Tuning a nanobody against a Bacteroides IPT/TIG domain

The target is the IPT/TIG domain of BACOVA_02650 from Bacteroides ovatus.

Target sequence: PVVTAVSSTMPVVGSTVTITGQNFIEVSRVNINGEFDIPVGDITTSNTFDEISFVLPQAPTQSGHISVTAIGG

Starting nanobody, numbered sequentially: QVQLVESGGGLVQPGGSLRLSCAASGFTLSDYLNSWVRQAPGEGFEWVSSIDDDGTIHDGDSAKGRFTTSRDDAKNTLYLQMSNLQPEDTGVYYCATRYSYWYRGRFLSWGQGTQVTVSS

A model of the two together, with the target as the first chain:
């Protein structure tokens, strides 16, 4: 998959984070800063596979990097 | 038992056409989001197009202007009409189903795939 945008670089706990990209096919992992994963059952993928969203369950300790694991190219 | 079976792939020359079929058994296609997805050798999967449970069609960039997705509810079959095929369209084409508006993006069922080869 390709990530092209994130709704906030410093989201608050309990807010919805939206990630825009391409080919979010079979998303199996969303990792925040190498610190924690978003439970797969809490992740929503758009019907056009170009957007995923989730509620942020905890605060990361640093600003940063979201990685998305999926089978899409 | 839930099953999706693709057919209709083959070898065509550039500019040619193919119609792919995906016959579903064990469940009703129109209750779900139905998608065509393809994979070229050594590449990740690419979303091609989808039809959701209310009949709305969504086309990926590779499909716009060339491919038409449809569903025949009486035959419980999904179709992909492909035209003006190019070598870049070569790959295995899969049909897959998932819940529409489901907060998880995982497909519930996949077919075995059908090979499309575009070569002069």
């Amino acid at each position: 998959p390709v990530v092209t945008a994130v709704s906030s670089t410093m989201p608050v706990v309990g807010s919805t984070v939206t990630i825009t990209g391409q080919n979010f096919i079979e998303v199996s992992r969303v990792n925040i800063n190498g610190e924690f994963d978003i439970p797969v059952g809490d992740i929503t993928t758009s019907n056009t596979f170009d957007e995923i969203s989730f509620v942020l369950p905890q605060a990361p300790t640093q600003s940063g990097h979201i990685s998305v694991t999926a089978i899409g190219g | 038992q839930v099953q999706l079976v693709e057919s209709g792939g083959g070898l065509v020359q550039p500019g040619g056409s193919l119609r792919l079929s995906c016959a579903a058994s064990g469940f009703t296609l129109s209750d779900y989001l139905n998608s065509w997805v393809r994979q070229a050798p050594g590449e990740g999967f690419e979303w091609v197009s989808s039809i959701d449970d209310d009949g709305t069609i969504h086309d990926g960039d590779s499909a716009k202007g060339r491919f038409t997705t449809s569903r025949d509810d009486a035959k419980n079959t999904l179709y992909l009409q492909m035209s003006n095929l190019q070598p870049e369209d070569t790959g295995v084409y899969y049909c897959a189903t998932r819940y529409s508006y489901w907060y998880r993006g995982r497909f519930l069922s996949w077919g075995q795939g059908t090979q499309v080869t575009v070569s002069s």

Nothing is measured in a lab: every structure and outcome here is a computed prediction.

Does Leu33Tyr + His58Tyr + Gly105Arg retain, exceed or fall short of the starting sequence's binding?

Result: It is predicted to retain it. Tyr33 in CDR1 and Tyr58 in CDR2 add hydrogen bonds to target Asn47, while Arg105 in CDR3 only grazes the target. Binder Arg98 loses its contacts with target Thr45 and Phe49, perhaps cancelling the gains. The start remains the parent sequence.

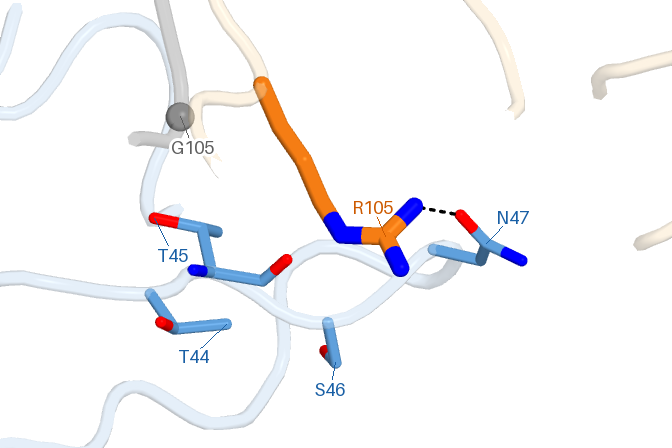
Gly105Arg near target Thr44 to Asn47, with the old side chain gray, the new one orange and the target blue. Each close-up shows one of several predicted models, with close polar atoms joined by dashes; the text follows the consensus of the predictions, so the two can differ.

Is Leu33Ile + Tyr103Pro + Phe107Leu likely to hurt the interaction?

Result: Yes, it likely does, and no reliable complex emerges. In the parent sequence, CDR3's Phe107 rests against target Glu26 and Phe49. Leucine may fill that space poorly, or proline may distort the loop.

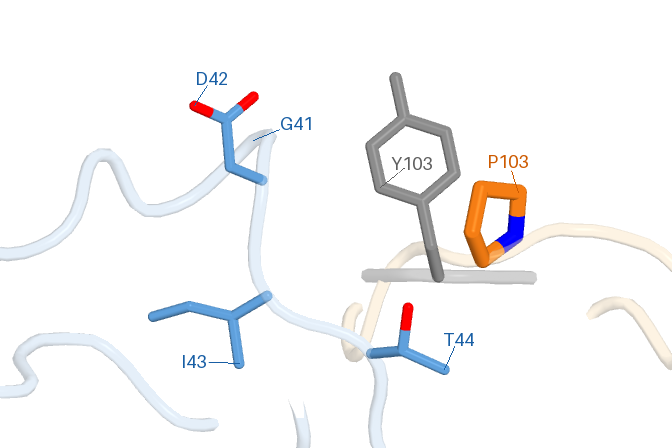
Tyr103Pro near target Gly41 to Thr44.

Were the binder to carry Leu33Asp + Tyr103Phe + Gly105Tyr, how would it fare?

Result: Likely on par with the parent sequence, which stays. Tyr105 lies against target Val40, Gly41 and Ile43 and forms a backbone hydrogen bond with Val27. In a possible trade-off, Asp33 loosens from target Asn47, Phe103 has no lasting contact, and binder Arg98 loses its hydrogen bonds.

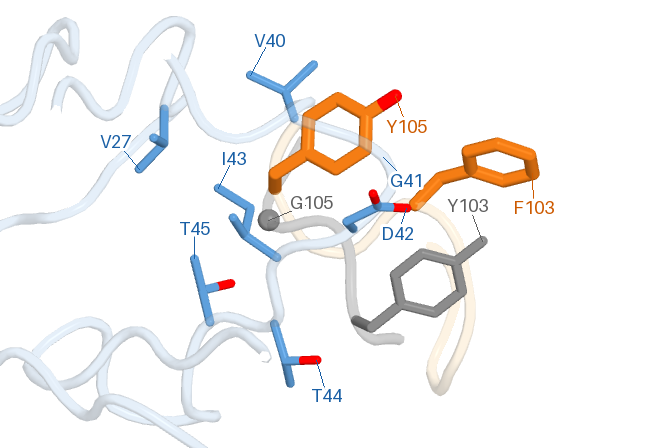
Gly105Tyr and Tyr103Phe near target Val27 and Val40 to Thr45.

Can you order Arg98Glu + Arg104Leu without worrying about losing binding?

Result: No, predicted binding drops, and the binder cannot be placed confidently. Arg98 donates hydrogen bonds to target Thr45 and Asn47 and leans on Phe49, whereas Arg104 merely rests on Gly41. Glutamate is shorter and cannot donate those bonds, making it the likelier cause.

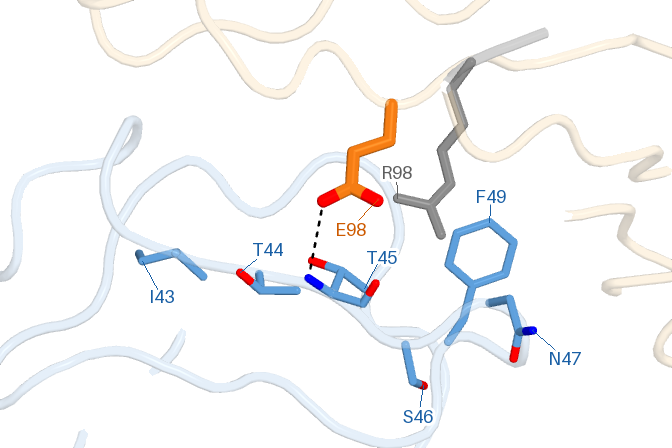
Arg98Glu near target Ile43 to Asn47 and Phe49.

Is Ser50Gly + Trp102Phe + Gly105Ala a stronger or weaker binder than the parent sequence?

Result: Neither, by prediction, so the parent sequence stands. Ser50 in CDR2 and Trp102 in CDR3 only brush the target, so shrinking them probably costs little. Ala105 adds a small nonpolar contact with target Val27.

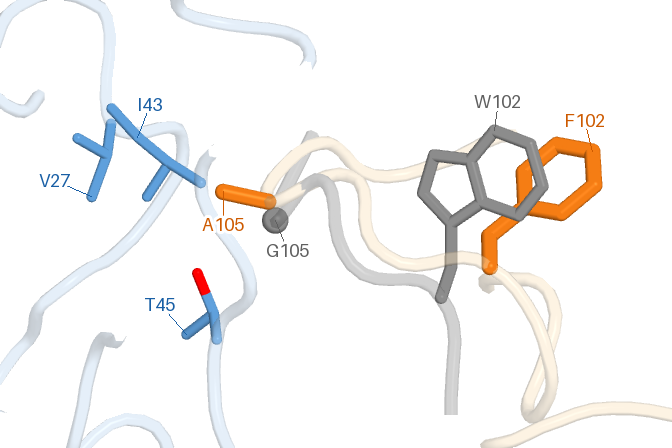
Gly105Ala and Trp102Phe near target Val27, Ile43 and Thr45.

Does Ser50Asp + Arg106His match, exceed or fall short of the parent sequence's binding?

Result: It is predicted to fall short, with no dependable pose. CDR3's Arg106 lies against the acidic target Glu26, which a shorter, mostly neutral histidine may suit less well. Aspartate near target Phe49 could also contribute.

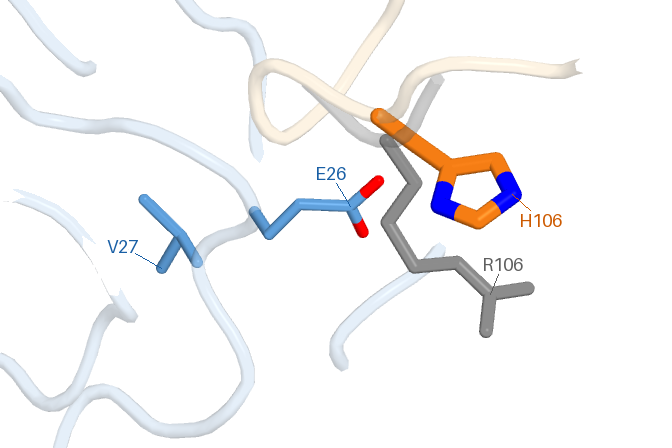
Arg106His near target Glu26 and Val27.

Would you expect Ser35Pro + Ser50Thr + Arg104Asn to harm binding?

Result: No, it probably stays the same, and the substitutions are left behind. Pro35 in CDR1 firms up a faint contact with target Phe49, Thr50 stays marginal, and Asn104 eases off target Gly41. Arginine appears dispensable at 104.

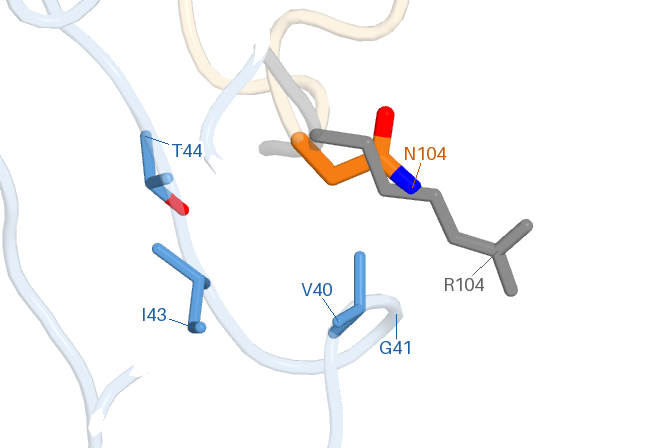
Arg104Asn near target Val40, Gly41, Ile43 and Thr44.

How would a binder carrying His58Tyr + Tyr103Leu + Arg104Gln compare?

Result: Likely level with the parent sequence, which is kept. Tyr58 covers target Asn47 as well as Thr48, while Leu103 and Gln104 only skim the target. Once again, a candidate with tyrosine at 58 gains contact without a predicted benefit.

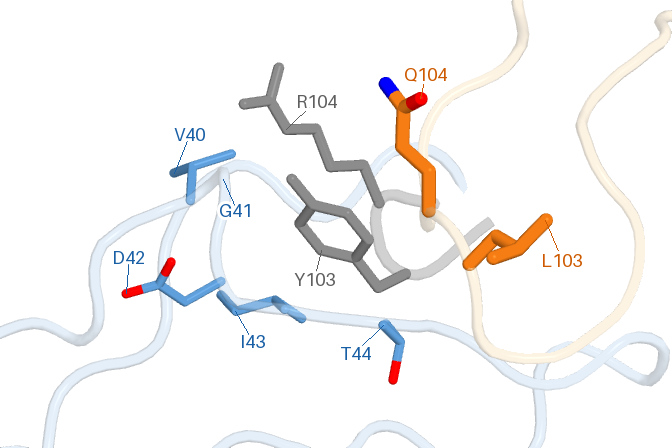
Tyr103Leu and Arg104Gln near target Val40 to Thr44.

Is Leu33Gln + Ser35Gln + Arg104Lys safe to order?

Result: No, binding likely drops, and the modelled placement is uncertain. The old contacts, Leu33 on target Asn47, Ser35 faintly on Phe49 and Arg104 on Gly41, do not explain the loss, since each position has tolerated other changes.

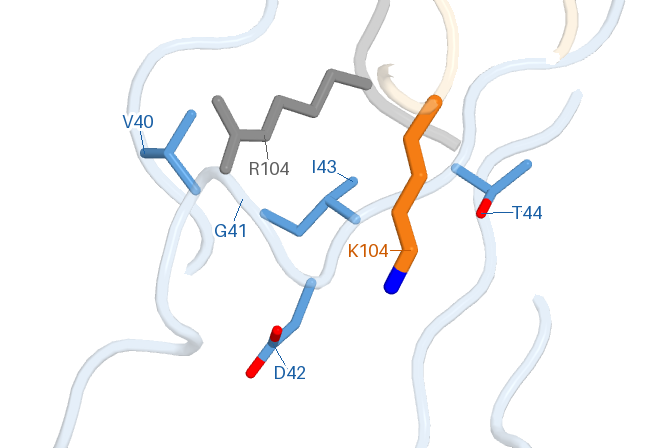
Arg104Lys near target Val40 to Thr44.

Does His58Asp + Tyr101Gly + Phe107Val bind more strongly or more weakly?

Result: Neither in the prediction, so nothing carries forward. Asp58 still meets target Thr48. Val107 keeps the backbone hydrogen bond to target Glu26 but no longer reaches Phe49. CDR3 may compensate, since its Ser100 and Gly101 now bond to target Asn47 and its Trp102 settles on Thr44 and Thr45.

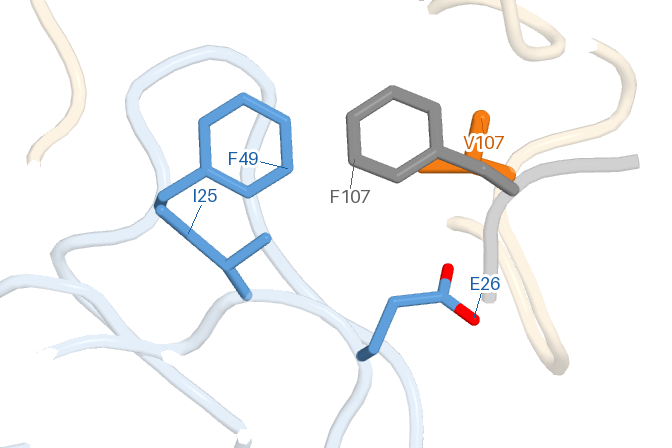
Phe107Val near target Ile25, Glu26 and Phe49.

Does Ser35Asp + Ser50His + His58Gln retain, exceed or fall short of the parent sequence's binding?

Result: It is predicted to exceed it by far, and becomes the parent sequence. His50 lies against target Asn47, which serine hardly reached. Asp35 stays at the edge of target Phe49, and Gln58 keeps the Thr48 contact. Binder Arg98 swaps its bond to the target's Thr45 backbone for one to the Asn47 backbone. A snugger fit around Asn47 plausibly explains the gain, though no single substitution can claim it.

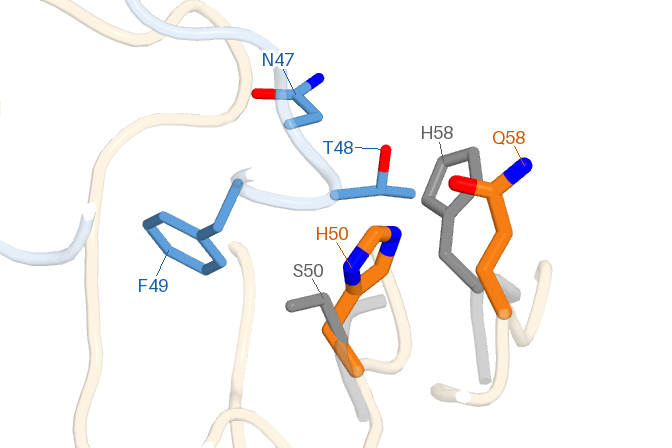
Ser50His and His58Gln near target Asn47, Thr48 and Phe49.

Is Arg98Asn + Gly105Ser likely to damage the interaction?

Result: Yes, it likely does so severely, leaving no trustworthy pose. Asparagine is probably too short to replace Arg98 across target Asn47 and Phe49. Gly105 now pairs its backbone with that of target Glu26, an arrangement serine might also disturb.

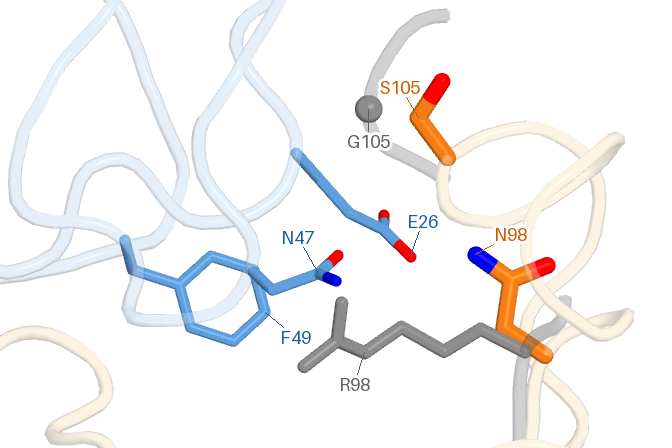
Arg98Asn and Gly105Ser, laid onto the parent sequence's pose, near target Glu26, Asn47 and Phe49.

Were the binder to carry Tyr99Pro + Arg104Thr, how would it do?

Result: Likely better, and this candidate becomes the parent sequence. Position 99 makes no lasting target contact before or after, and Thr104 only brushes target Thr45. The effect may be indirect, with proline stiffening CDR3: binder Tyr103 gains a backbone hydrogen bond with target Thr45. Framework Glu46 also meets target Asn23.

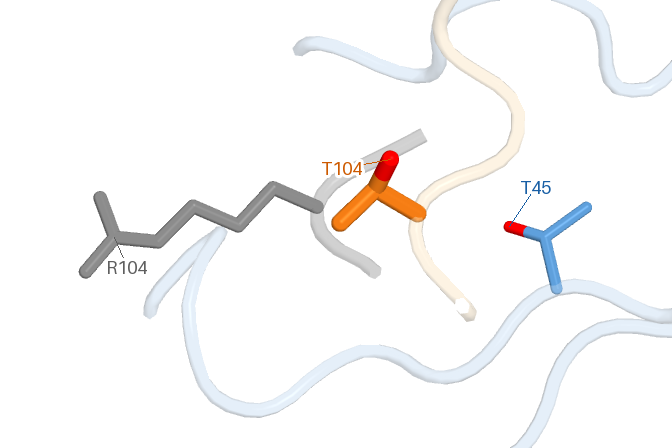
Arg104Thr near target Thr45.

Can you order Gly105Ser + Arg106Ser + Phe107Ser and expect to keep binding?

Result: No, predicted binding falls sharply, with no convincing complex. In the parent sequence, all three positions grip target Glu26, Arg106 through a salt bridge, and Phe107 also covers target Phe49. Serines can offer backbone bonds, but neither the charge nor the ring.

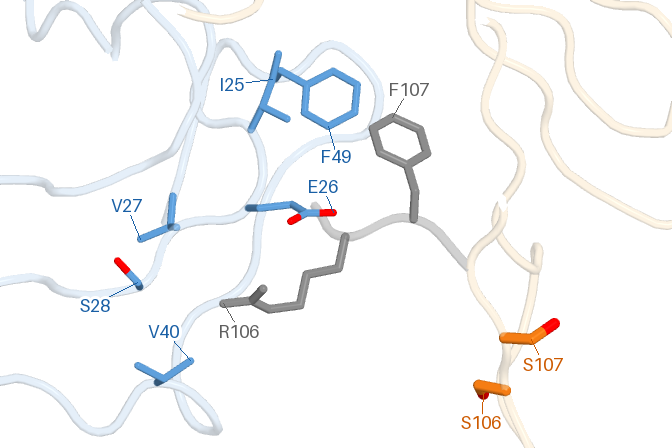
Arg106Ser and Phe107Ser, laid onto the parent sequence's pose, near target Ile25 to Ser28, Val40 and Phe49.

Is Trp102Tyr + Phe107Val stronger or weaker than the parent sequence?

Result: Much weaker, as modelled. Position 102 still just grazes target Asn47. Val107 keeps its backbone bond but loses target Phe49, while binder Arg106 loses its salt bridge and Arg98 a bond to target Asn47. Valine was tolerated earlier, so its cost may depend on the surrounding loop.

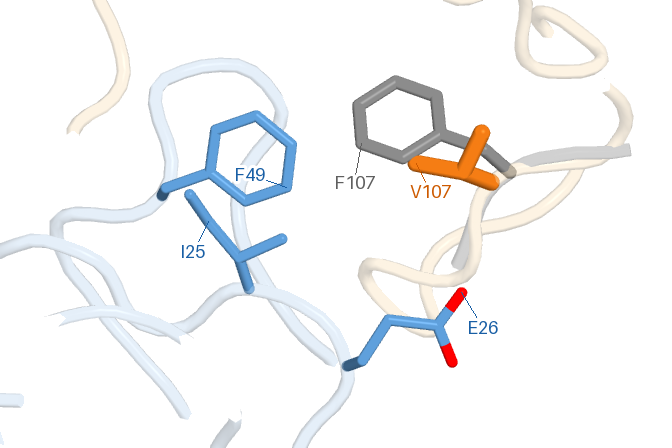
Phe107Val near target Ile25, Glu26 and Phe49.

Does Asp35Thr + Arg106Met hold, improve on or fall below the parent sequence's binding?

Result: It is predicted to fall far below it, without a credible pose. Methionine is long like arginine but cannot form the salt bridge with target Glu26 or the side-chain bond to Val27's backbone. Asp35 hardly contacts the target, though losing it could matter indirectly.

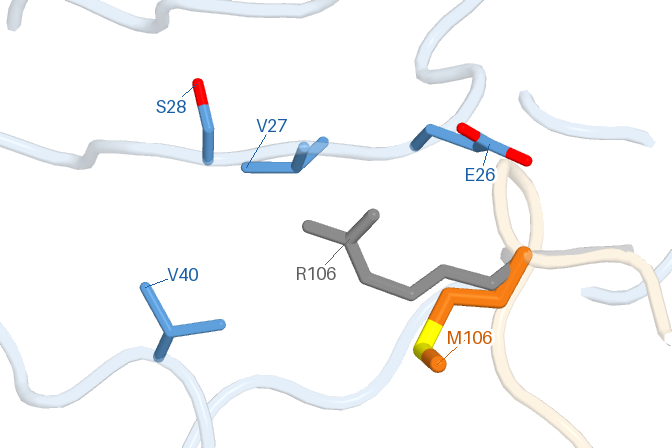
Arg106Met, laid onto the parent sequence's pose, near target Glu26, Val27, Ser28 and Val40.

Would His50Ser + Gln58His + Phe107Leu be likely to hurt binding?

Result: Yes, a large loss is predicted. Ser50 gives up histidine's packing and hydrogen bond at target Asn47, while His58 still meets Thr48. Leu107 contacts target Ile25 instead of Phe49, and binder Arg106's salt bridge disappears. The changes at 50 and 107 may both contribute.

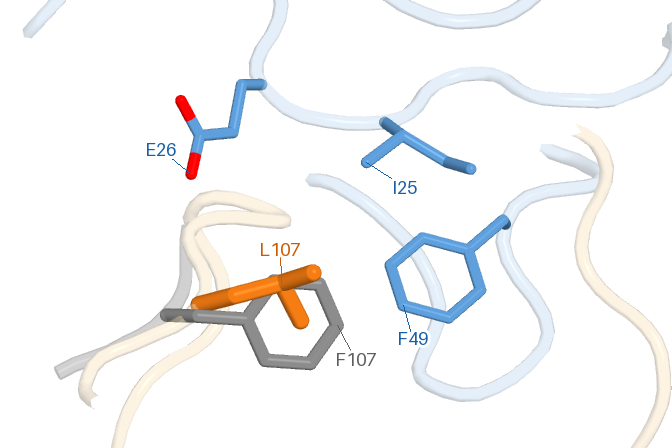
Phe107Leu near target Ile25, Glu26 and Phe49.

The best design carries Ser35Asp + Ser50His + His58Gln + Tyr99Pro + Arg104Thr. It is predicted to bind far better than the start, with moderate confidence in its interface.

Final sequence: QVQLVESGGGLVQPGGSLRLSCAASGFTLSDYLNDWVRQAPGEGFEWVSHIDDDGTIQDGDSAKGRFTTSRDDAKNTLYLQMSNLQPEDTGVYYCATRPSYWYTGRFLSWGQGTQVTVSS

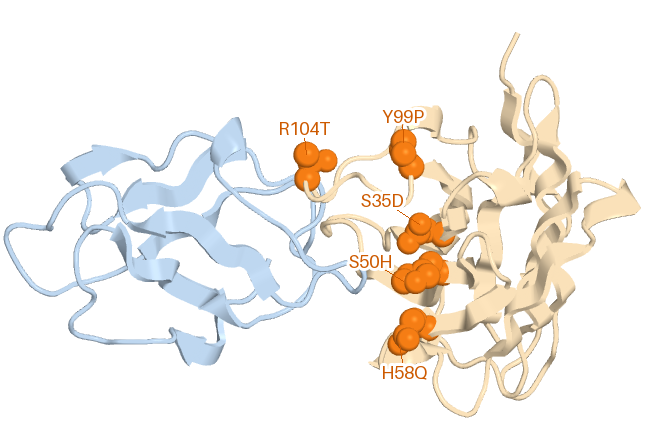
The final complex, with the target pale blue, the binder pale orange and side chains that differ from the start as orange spheres.

The predictions favor a binder that holds two patches of target loop. At target Asn47 and Phe49, they favor side chains that both pack and hydrogen-bond, as His50 and Arg98 do, with Gln58 on neighboring Thr48. At target Glu26, they favor backbone bonds from Gly105 and Phe107, a positive Arg106, and Phe107's ring reaching across to Phe49. The framework adds aromatic contacts, never varied here: Phe45 and Trp110 on target Ile71, and Trp47 on Thr48 and Phe49.

Positions 103 and 104 appear more forgiving, and extra contacts alone do not ensure a predicted gain. The changes to avoid are replacing Arg98 or Arg106 and, in the improved design, shrinking His50 or Phe107 or putting serine at 105. Every candidate with such a change fares worse in the predictions, although each also carries other substitutions.